# Reading a binder interface on a YigZ family protein, one mutation at a time

The target is a YigZ family protein from Actinomycetota, and the binder is a minibinder, a single small designed protein.

Target sequence: MSRPDVSADPLDTVAAPVRVESEVKGSRFIGDLVPVVDLAAADAAIVAARREFSDARHHCTALVIGPDGARQRSNDDGEPSGTAGAPMLAVLRGARLTDVVVVVTRYFGGTLLGTGGLARAYGGAVTDAVAAATRLRRRTVRRVAVHTRHEDAGRLEHRLRIWAGARGQVEVAPGTYDAEGARFELALLPEASDALHTLLAEDGGAVHLDELGTALRRSPVDGA

Starting binder sequence: ELSLSEKAQKLQKELNEALKDVLIEVDFGGGGKGLSMDIDLKNKEIEITFSAKDPEEAKKKIKKAAEKYKEFFKIRIVQLN

Here is the predicted structure of the unmutated complex.
């Protein structure tokens, strides 16, 4: 029985949207940090912020997408070059976050901040949003389907359930049944792969294993 | 050796420096984009989008800053105005 390669665990994301506000020399900054699954979701979040704050002149953005953060974007949205999107993106990268977009909406307050002041205000808004967010760690799991005959199903399900309860390294879906036998879908952490092989070998039954690919499973960050 | 992500970050910093005196503040409702940068590390692609009062000067500076990074990325420069 072969194991597929499992990708390294992704960078963290955030569990829910966060909004923060700050004020610098009368200018008001509204930071929205939003978890997104892809670029389309990120674009939708940006459109939503523009619609909500349609009277603001600037909706500056930064995003990081993908398990290793391979897709990144920054946009100054009318602020001087390098004063908004780049500082915002630097904060996201430094926090080691992915699958997020941040939008910082600015209302000018009558007093110019200068390029250094803008960079600090935009970066600071994102820092505040990250600090307020609940981080969401994810693990890559191997998905498999175990097929067995009806006569072996009860024994195998019992063993799988005991194993799953021992350390939380595997999730077992309720069995499904048809004319050919029973099917149990498993989601297992990489460290559980050898134990699965051993368990199935000790069962000794006619077992067929289908690889269903990989998926992400949520893992709350300790203390959150 | 810098990773691709670190190289992209370095280019972003160099663009900011090169353009500090070139992009003039555009004061009209949401139309001024200044500079945006779209980085795809998996495909080794970077797209730099800009608008400026002197687009030819800005474009020259962007091309100059990007030149040494073309061995690492396919770089596309998009002028909006």
């Amino acid at each position: 029985m072969s194991r597929p390669d499992v990708s390294a665990d992704p960078l963290d994301t955030v569990a829910a949207p966060v909004r923060v506000e700050s004020e610098v020399k009368g200018s008001r900054f509204i930071g929205d940090l939003v978890p997104v699954v892809d670029l389309a979701a990120a674009d939708a979040a940006i459109v939503a912020a523009r619609r909500e704050f349609s009277d603001a002149r600037h909706h500056c953005t930064a995003l990081v997408i993908g398990p290793d953060g391979a897709r990144q974007r920054s946009n100054d949205d009318g602020e001087p070059s390098g004063t908004a999107g780049a500082p915002m993106l630097a904060v996201l990268r430094g926090a080691r976050l992915t699958d997020v977009v941040v939008v910082v909406t600015r209302y000018f307050g009558g007093t110019l901040l200068g390029t250094g002041g803008l960079a600090r205000a935009y970066g600071g808004a994102v820092t505040d949003a990250v600090a307020a967010a609940t981080r969401l760690r994810r693990r890559t799991v191997r998905r498999v389907a175990v097929h067995t005959r009806h006569e072996d199903a009860g024994r195998l399900e019992h063993r799988l359930r005991i194993w799953a309860g021992a350390r939380g390294q595997v999730e077992v879906a309720p069995g499904t049944y048809d004319a050919e036998g029973a099917r149990f879908e498993l989601a297992l952490l990489p460290e559980a792969s050898d134990a699965l092989h051993t368990l199935l070998a000790e069962d000794g039954g006619a077992v067929h294993l289908d690889e269903l690919g990989t998926a992400l499973r949520r893992s709350p960050v300790d203390g959150a | 050796e810098l990773s691709l992500s670190e190289k992209a970050q370095k280019l972003q910093k160099e663009l900011n420096e090169a353009l500090k005196d070139v992009l003039i503040e555009v004061d009209f409702g949401g139309g001024g984009k200044g500079l945006s940068m779209d980085i795809d590390l998996k495909n080794k692609e970077i797209e730099i989008t800009f608008s400026a009062k002197d687009p030819e000067e800005a474009k020259k500076k962007i091309k100059k800053a990007a030149e040494k990074y073309k061995e690492f990325f396919k770089i596309r420069i998009v002028q909006l105005n």

Every structure and every verdict on binding below is computed, derived from a modelled interface rather than measured in a laboratory.

## Serine 5 to asparagine and aspartate 40 to serine

The first incumbent is the starting design. Its Ser5, on helix 1, only grazes the target's Gln72 and Arg93. Its Asp40, on strand 1, lies against the target's Arg71. In what direction, if any, would serine 5 to asparagine and aspartate 40 to serine together move binding?

Downward, and by a large margin, in the prediction. The incumbent stays. The model finds no trustworthy placement for this candidate, so there are no new contacts to read. Serine lacks aspartate's negative charge, which probably matters beside an arginine, but the pair cannot be separated here.

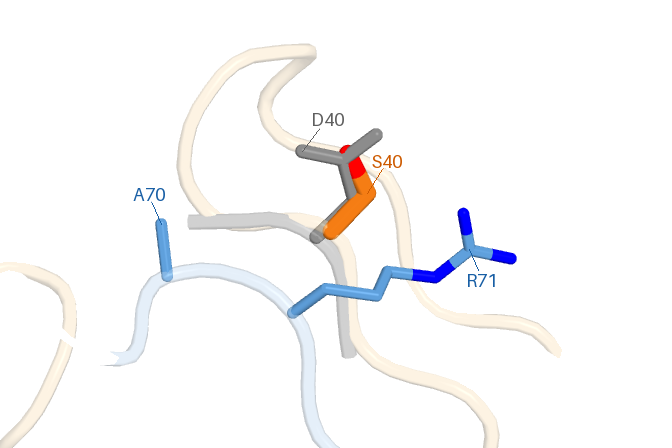
Aspartate 40 to serine beside the target's Ala70 and Arg71, with the old side chain gray, the new one orange and the target's residues blue. Throughout, dashed lines are the polar contacts of just the one model drawn; a bond that most other predictions lack is treated as absent in the text.

## Serine 5 to tyrosine, leucine 19 to tyrosine and aspartate 38 to histidine

Ser5 is again the light neighbour of the target's Gln72 and Arg93. Leu19, further along helix 1, lightly meets the target's Ser81. Asp38, on strand 1, forms salt bridges with the target's Arg71 and Arg73. Assume all three mutations are introduced. Is binding predicted to drop?

Yes, it is predicted to drop, and far. The incumbent is kept. The candidate's pose is too uncertain to give contacts. Histidine cannot supply aspartate's negative charge to two arginines, a likely contributor, though two added tyrosines may also play a part.

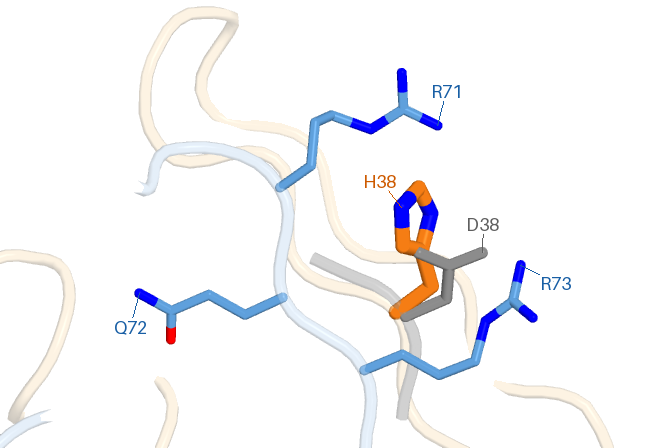
Aspartate 38 to histidine, with the target's Arg71, Gln72 and Arg73.

## Asparagine 16 to lysine and methionine 37 to asparagine

Asn16, on helix 1, rests on the target's Gly82. Met37, on strand 1, makes a backbone hydrogen bond with the backbone of the target's Ser74. What is the expected outcome of changing both?

Probably much diminished binding, so nothing is carried forward. Again the modelled complex is not settled enough to show what the new residues touch. Lysine is longer than asparagine and charged, and may suit the space near a glycine poorly. Whether it or the strand mutation does the damage is unresolved.

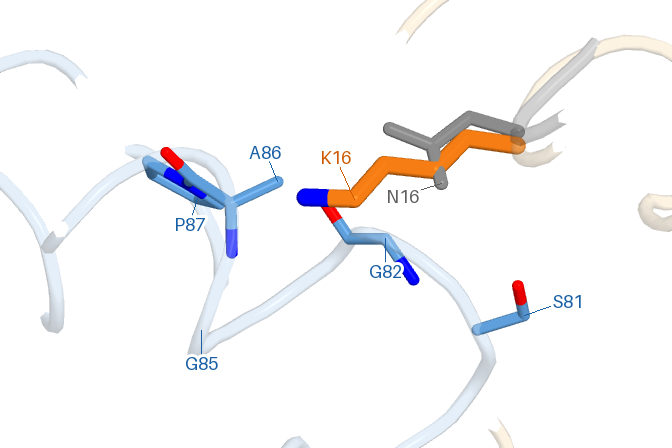
Asparagine 16 to lysine, laid onto the earlier design's pose, near the target's Ser81, Gly82, Gly85, Ala86 and Pro87.

## Glutamine 12 to lysine, asparagine 16 to lysine and leucine 35 to isoleucine

Gln12, on helix 1, hydrogen-bonds to the target's Ser74 and lies on its Ala86. Asn16 sits against the target's Gly82. Leu35, on strand 1, pairs backbone to backbone with the target's Asp76. Would this candidate bind better or worse than the incumbent?

Worse, by a wide predicted margin, and the incumbent remains. No reliable interface emerges from the model. Two long, positively charged side chains on the same helix may be hard to accommodate, but the isoleucine is also present and no single mutation can be blamed.

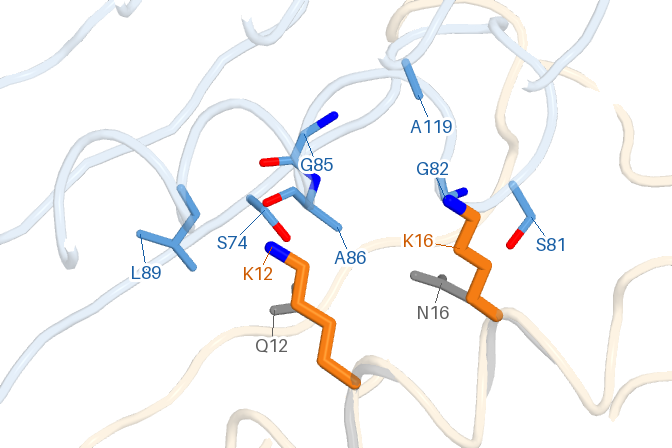
Glutamine 12 to lysine and asparagine 16 to lysine, laid onto the earlier design's pose, near target residues including Ser74, Ser81, Gly82, Ala86 and Leu89.

## Aspartate 38 to asparagine

This candidate carries one mutation. The incumbent's Asp38 bridges to the target's Arg71 and Arg73. Asparagine is almost the same size but neutral. How would you describe its impact on binding?

Negative, most likely, and strongly so. Aspartate stays. The model no longer places the binder with confidence. Because the shape hardly changes and nothing else does, the lost negative charge is the natural inference: two target arginines are left without their acidic partner.

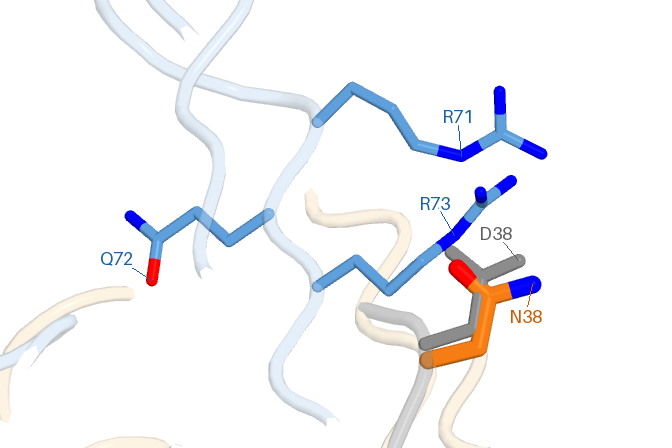
Aspartate 38 to asparagine, with the target's Arg71, Gln72 and Arg73.

## Aspartate 40 to glutamine and leucine 41 to valine

Asp40 lies against the target's Arg71. Leu41, in the loop after strand 1, covers the target's Ala70 and shares a backbone hydrogen bond with it. In what direction, if any, would this pair of mutations move binding?

Downward, again far down in the prediction, and neither is kept. The new contacts cannot be read from so doubtful a pose. Glutamine is neutral where aspartate is charged, and valine is smaller than leucine. Either loss could contribute, and this candidate does not say which.

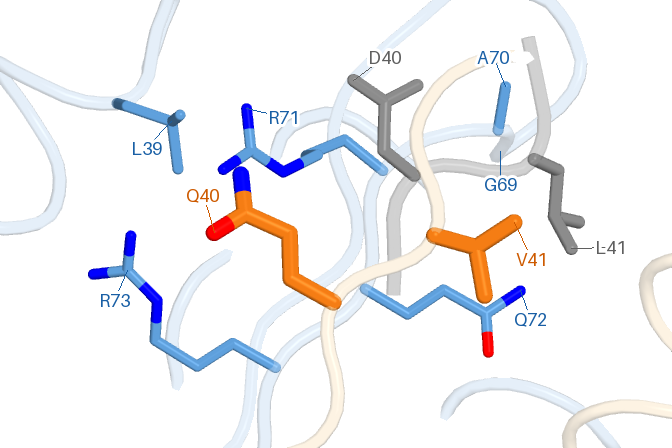
Aspartate 40 to glutamine and leucine 41 to valine, laid onto the earlier design's pose, near target residues including Gly69, Ala70 and Arg71.

## Glutamine 9 to arginine

Gln9, on helix 1, lies along the target's Arg93. Assume it becomes arginine, with nothing else altered. Is binding predicted to drop?

Yes, it is predicted to drop, though less severely than in the candidates so far. Glutamine stays. Arg9 still lies on the target's Arg93, but now two positive charges sit close together. Elsewhere, the binder's Ser5 comes to rest on the target's Asp5. Repulsion between the arginines is the likely reason.

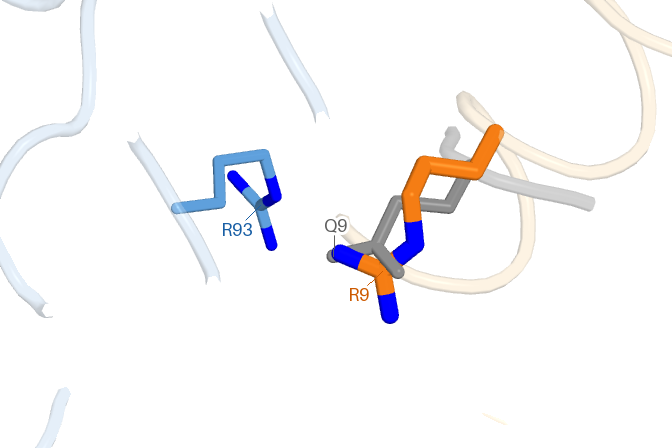
Glutamine 9 to arginine, facing the target's Arg93.

## Glutamine 9 to leucine

The same position now takes an uncharged, greasy side chain in place of the glutamine that lies on the target's Arg93. What is the expected outcome?

Probably diminished binding, a plain loss rather than a collapse, and the incumbent is unchanged. Leu9 still covers the target's Arg93, so contact alone is not enough. Leucine offers no polar group to a charged neighbour, which may be why it falls short of glutamine.

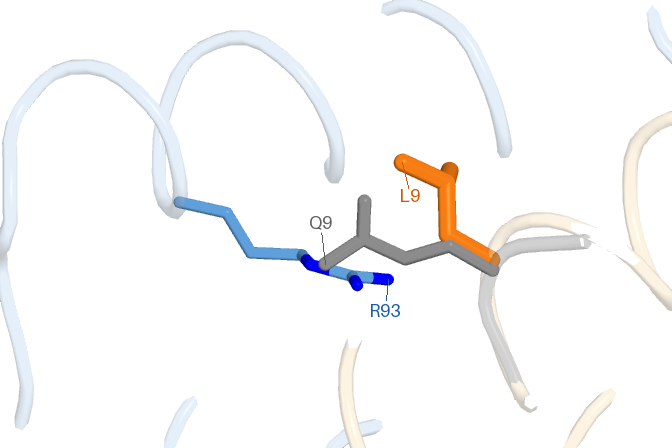
Glutamine 9 to leucine, facing the target's Arg93.

## Glutamate 1 to methionine and serine 5 to glutamate

Glu1, in the loop at the start of the chain, has no steady contact with the target. Ser5 makes only slight contact with the target's Gln72 and Arg93. Does this pair leave the binder better or worse than the incumbent?

Better, in the prediction, and both mutations are carried forward. Glu5 now hydrogen-bonds to the target's Gln72, while Met1 still touches nothing steadily. The binder's Lys33 also gains a backbone hydrogen bond with the target's Gly78. Glutamate's longer, polar side chain probably helps, though the two mutations are not tested apart.

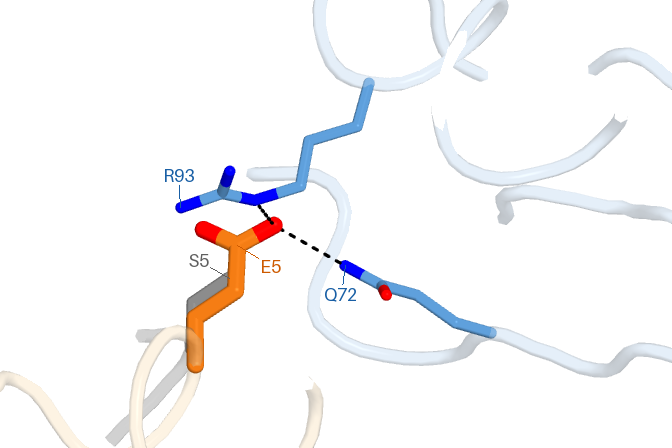
Serine 5 to glutamate, with the target's Gln72 and Arg93.

## Glutamine 12 to histidine

In the new incumbent, Gln12 hydrogen-bonds to the target's Ser74 and lies on its Ala86. How would you describe the impact of putting histidine there?

Positive, most likely, and histidine 12 joins the incumbent. It keeps the same two contacts, the hydrogen bond to the target's Ser74 and the packing on Ala86. The contacts therefore show that histidine is a workable replacement, but not why it is predicted to be a better one.

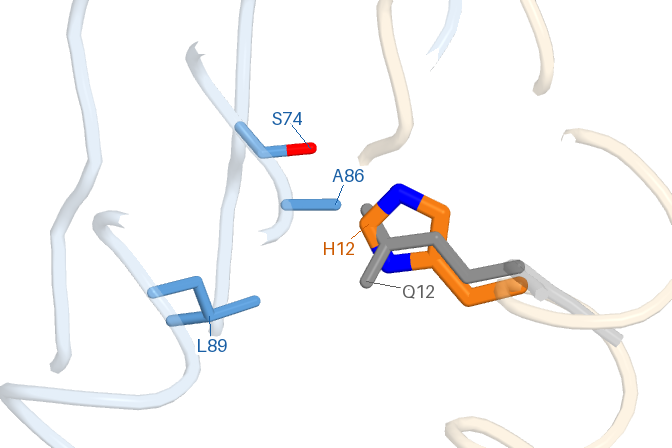
Glutamine 12 to histidine, with the target's Ser74, Ala86 and Leu89.

## Glutamate 25 to asparagine and serine 36 to methionine

Glu25, on helix 1, has no steady contact with the target. Ser36, on strand 1, uses its side chain to hydrogen-bond to the backbone of the target's Ser74, and also rests on Asn75. In what direction, if any, would this candidate move binding?

No direction; it is predicted to stay about level, so the incumbent is retained. Asn25 lightly meets the target's Gly78. Met36 gives up serine's contacts and lies on the target's Arg73 instead. A lost hydrogen bond and a new packing contact may roughly cancel.

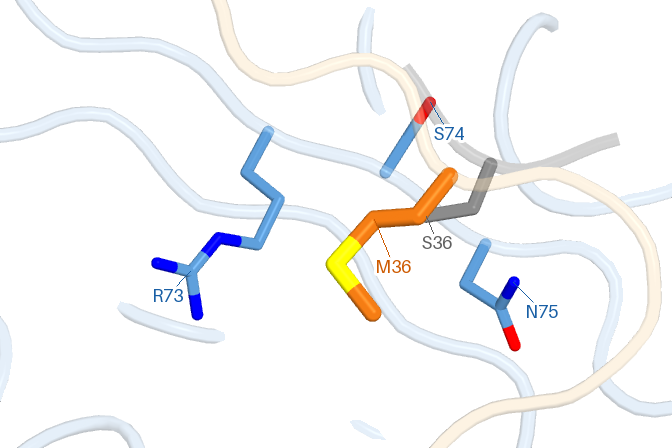
Serine 36 to methionine, with the target's Arg73, Ser74 and Asn75.

## Aspartate 40 to glutamate

In the incumbent, Asp40 both packs on the target's Arg71 and forms a salt bridge with it. Glutamate has the same charge on a side chain one carbon longer. Assume this is the only mutation. Is binding predicted to drop?

Yes, it is predicted to drop, and by a lot. Aspartate stays. Yet Glu40 keeps both the packing and the salt bridge with the target's Arg71. The listed contacts do not explain the fall; the extra length may fit this spot poorly, but that is only a guess.

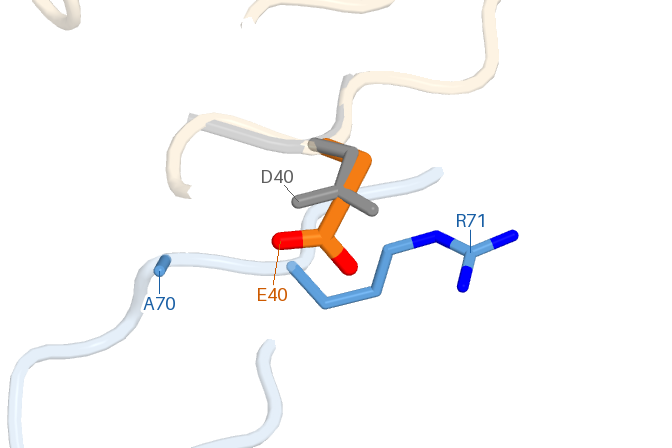
Aspartate 40 to glutamate, with the target's Ala70 and Arg71.

## Isoleucine 24 to leucine, glutamate 25 to leucine and leucine 35 to valine

Ile24, on helix 1, brushes the target's Glu79, while its neighbour Glu25 has no steady contact. Leu35 pairs through its backbone with the target's Asp76. What is the expected outcome of the three mutations together?

Probably much diminished binding, and none is kept. Leu24 loses its slight touch, and Leu25 gains none. Val35 has only faint contact with the target's Ser74, Asn75 and Asp76, without the backbone hydrogen bond. That missing bond is a plausible cause, though the candidate cannot prove it.

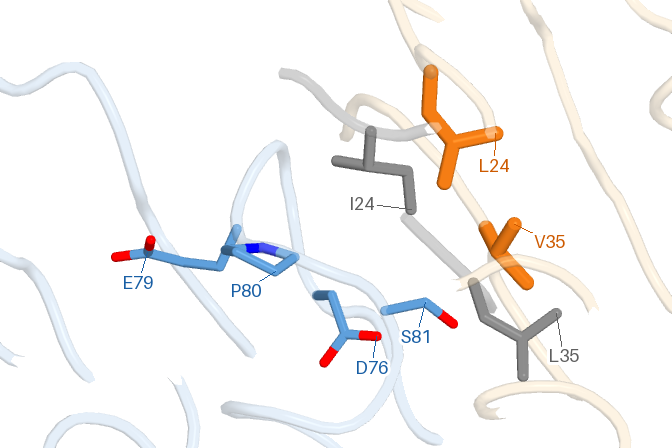
Leucine 35 to valine and isoleucine 24 to leucine, near the target's Asp76, Glu79, Pro80 and Ser81.

## Glutamine 9 to glutamate, valine 26 to methionine and aspartate 40 to tryptophan

The incumbent's Gln9 hydrogen-bonds to the target's Gln72 and packs on Arg93. Val26, in a loop, has no steady contact. Asp40 holds its salt bridge with the target's Arg71. Would this candidate bind better or worse than the incumbent?

Worse, and far worse, by prediction. The incumbent stands. The complex cannot be modelled with confidence, so the new contacts are unknown. Tryptophan is bulky and uncharged where aspartate is small and acidic, a likely handicap. Glutamate 9 gets no fair test in this company.

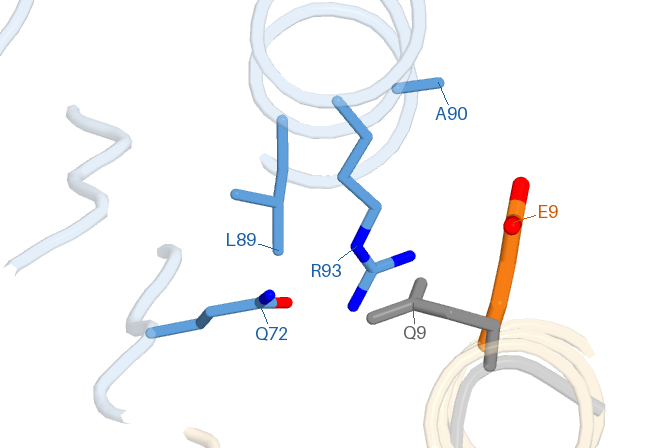
Glutamine 9 to glutamate, near the target's Gln72, Leu89, Ala90 and Arg93.

## Leucine 19 to tryptophan and aspartate 38 to glutamate

Leu19 lightly meets the target's Ser81, and Asp38 bridges to the target's Arg71 and Arg73. Glutamate would preserve the charge at 38. How would you describe the impact of the pair?

Negative, most likely, and heavily so; both are dropped. The predicted pose is again unreliable. Charge is retained at position 38, so its loss cannot be the reason. Added size is the common feature of the two mutations and may be the problem, at either site or both.

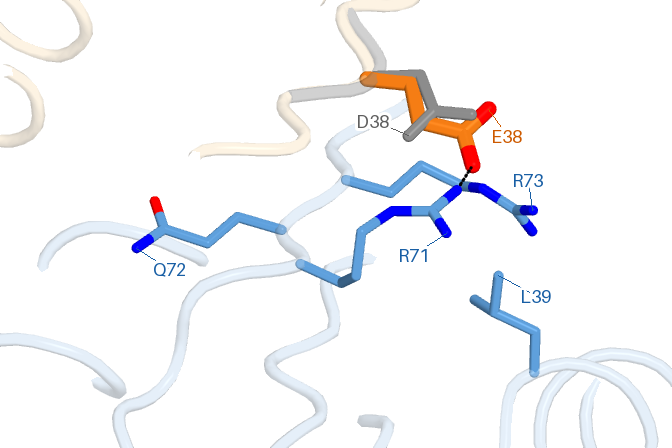
Aspartate 38 to glutamate, with the target's Leu39, Arg71, Gln72 and Arg73.

## Asparagine 16 to aspartate

In the incumbent, Asn16 hydrogen-bonds to the target's Ser81 and, through its side chain, to the backbone of Gly82, while packing on both. Aspartate is nearly the same size but negative. In what direction, if any, would it move binding?

Downward, a plain predicted loss, so asparagine stays. Asp16 keeps both hydrogen bonds and the packing on Gly82, but not the packing on Ser81. It also brings a negative charge near the target's Asp76, and repulsion there is the likely cost.

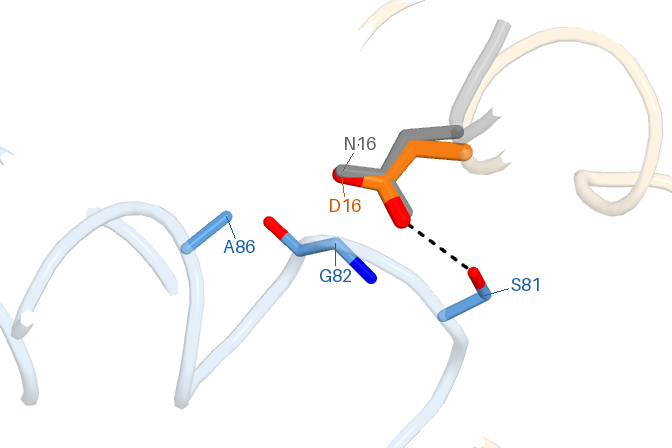
Asparagine 16 to aspartate, with the target's Ser81, Gly82 and Ala86.

## Glutamate 5 to aspartate, leucine 35 to tyrosine and aspartate 40 to threonine

Glu5 now hydrogen-bonds to the target's Gln72 and packs on Arg93, with a salt bridge to it. Leu35 pairs by backbone with the target's Asp76, and Asp40 bridges to Arg71. Assume all three change. Is binding predicted to drop?

Yes, it is predicted to drop steeply, and the incumbent is untouched. No dependable pose is left to inspect. Threonine removes the charge facing the target's Arg71, which probably hurts, but the shorter acid at 5 and the bulky ring at 35 could matter as well.

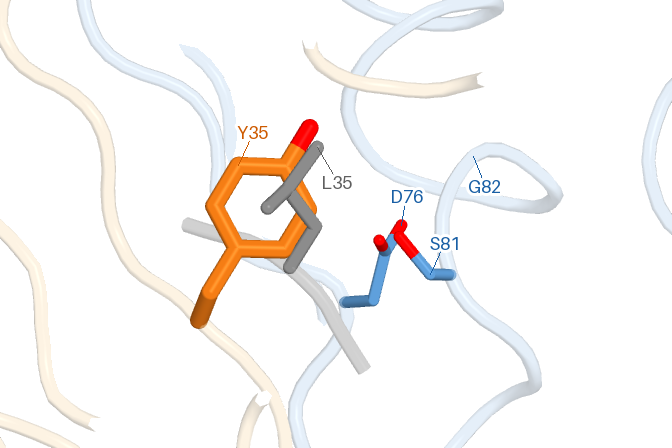
Leucine 35 to tyrosine, near the target's Asp76, Ser81 and Gly82.

## Glutamate 25 to asparagine, phenylalanine 28 to glutamate and phenylalanine 72 to tyrosine

Glu25 on helix 1, Phe28 in a loop and Phe72 on helix 2 all lack steady contact with the target. What is the expected outcome of changing all three?

Probably improved binding, and all three are carried forward. None of the new residues gains a steady contact either, so the interface does not explain the gain. Nor can it be assigned to one of them.

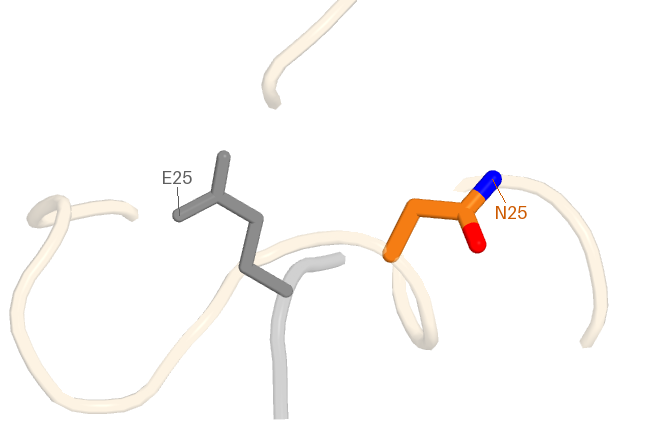
Glutamate 25 to asparagine, at a site with no target residue close enough to be drawn.

## The final design

This last candidate is the overall best, predicted to bind far better than the starting design. It carries methionine 1, glutamate 5, histidine 12, asparagine 25, glutamate 28 and tyrosine 72.

Final binder sequence: MLSLEEKAQKLHKELNEALKDVLINVDEGGGGKGLSMDIDLKNKEIEITFSAKDPEEAKKKIKKAAEKYKEYFKIRIVQLN

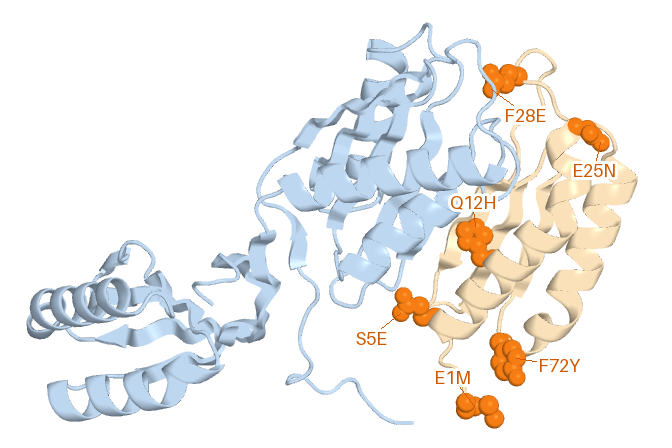
The whole final complex, target pale blue and binder pale orange, with the side chains that differ from the start as orange spheres.

## What this target wants from a binder

The predictions favor a strand whose backbone pairs with the target's stretch from Ala70 to Asp76, through binder residues 35, 37, 39 and 41. Leucine at 35 and 41 and methionine at 37 are the safe choices, though their replacements always fail in company. Position 36 is more tolerant: methionine there, alongside asparagine 25, leaves the prediction level.

Between those pairings, positions 38 and 40 want aspartate, facing the target's Arg71 and Arg73. Neutral asparagine at 38 fails alone, and so does the longer glutamate at 40. Charge seems necessary at 38, and charge alone is not sufficient at 40.

On helix 1, the predictions favor polar side chains matched to their neighbours. Glutamate suits position 5, near the target's Gln72 and Arg93, although it arrives with methionine 1. Glutamine suits 9, where both arginine and leucine do worse alone. Histidine improves on glutamine at 12, and asparagine suits 16, beside the target's Ser81 and Gly82.

What to avoid follows: positive charge against the target's Arg93, negative charge near its Asp76, and, more tentatively, lysines at 12 and 16 or large aromatic rings at 19. Finally, residues away from the interface deserve attention too, since the last predicted gain comes entirely from positions that do not steadily touch the target.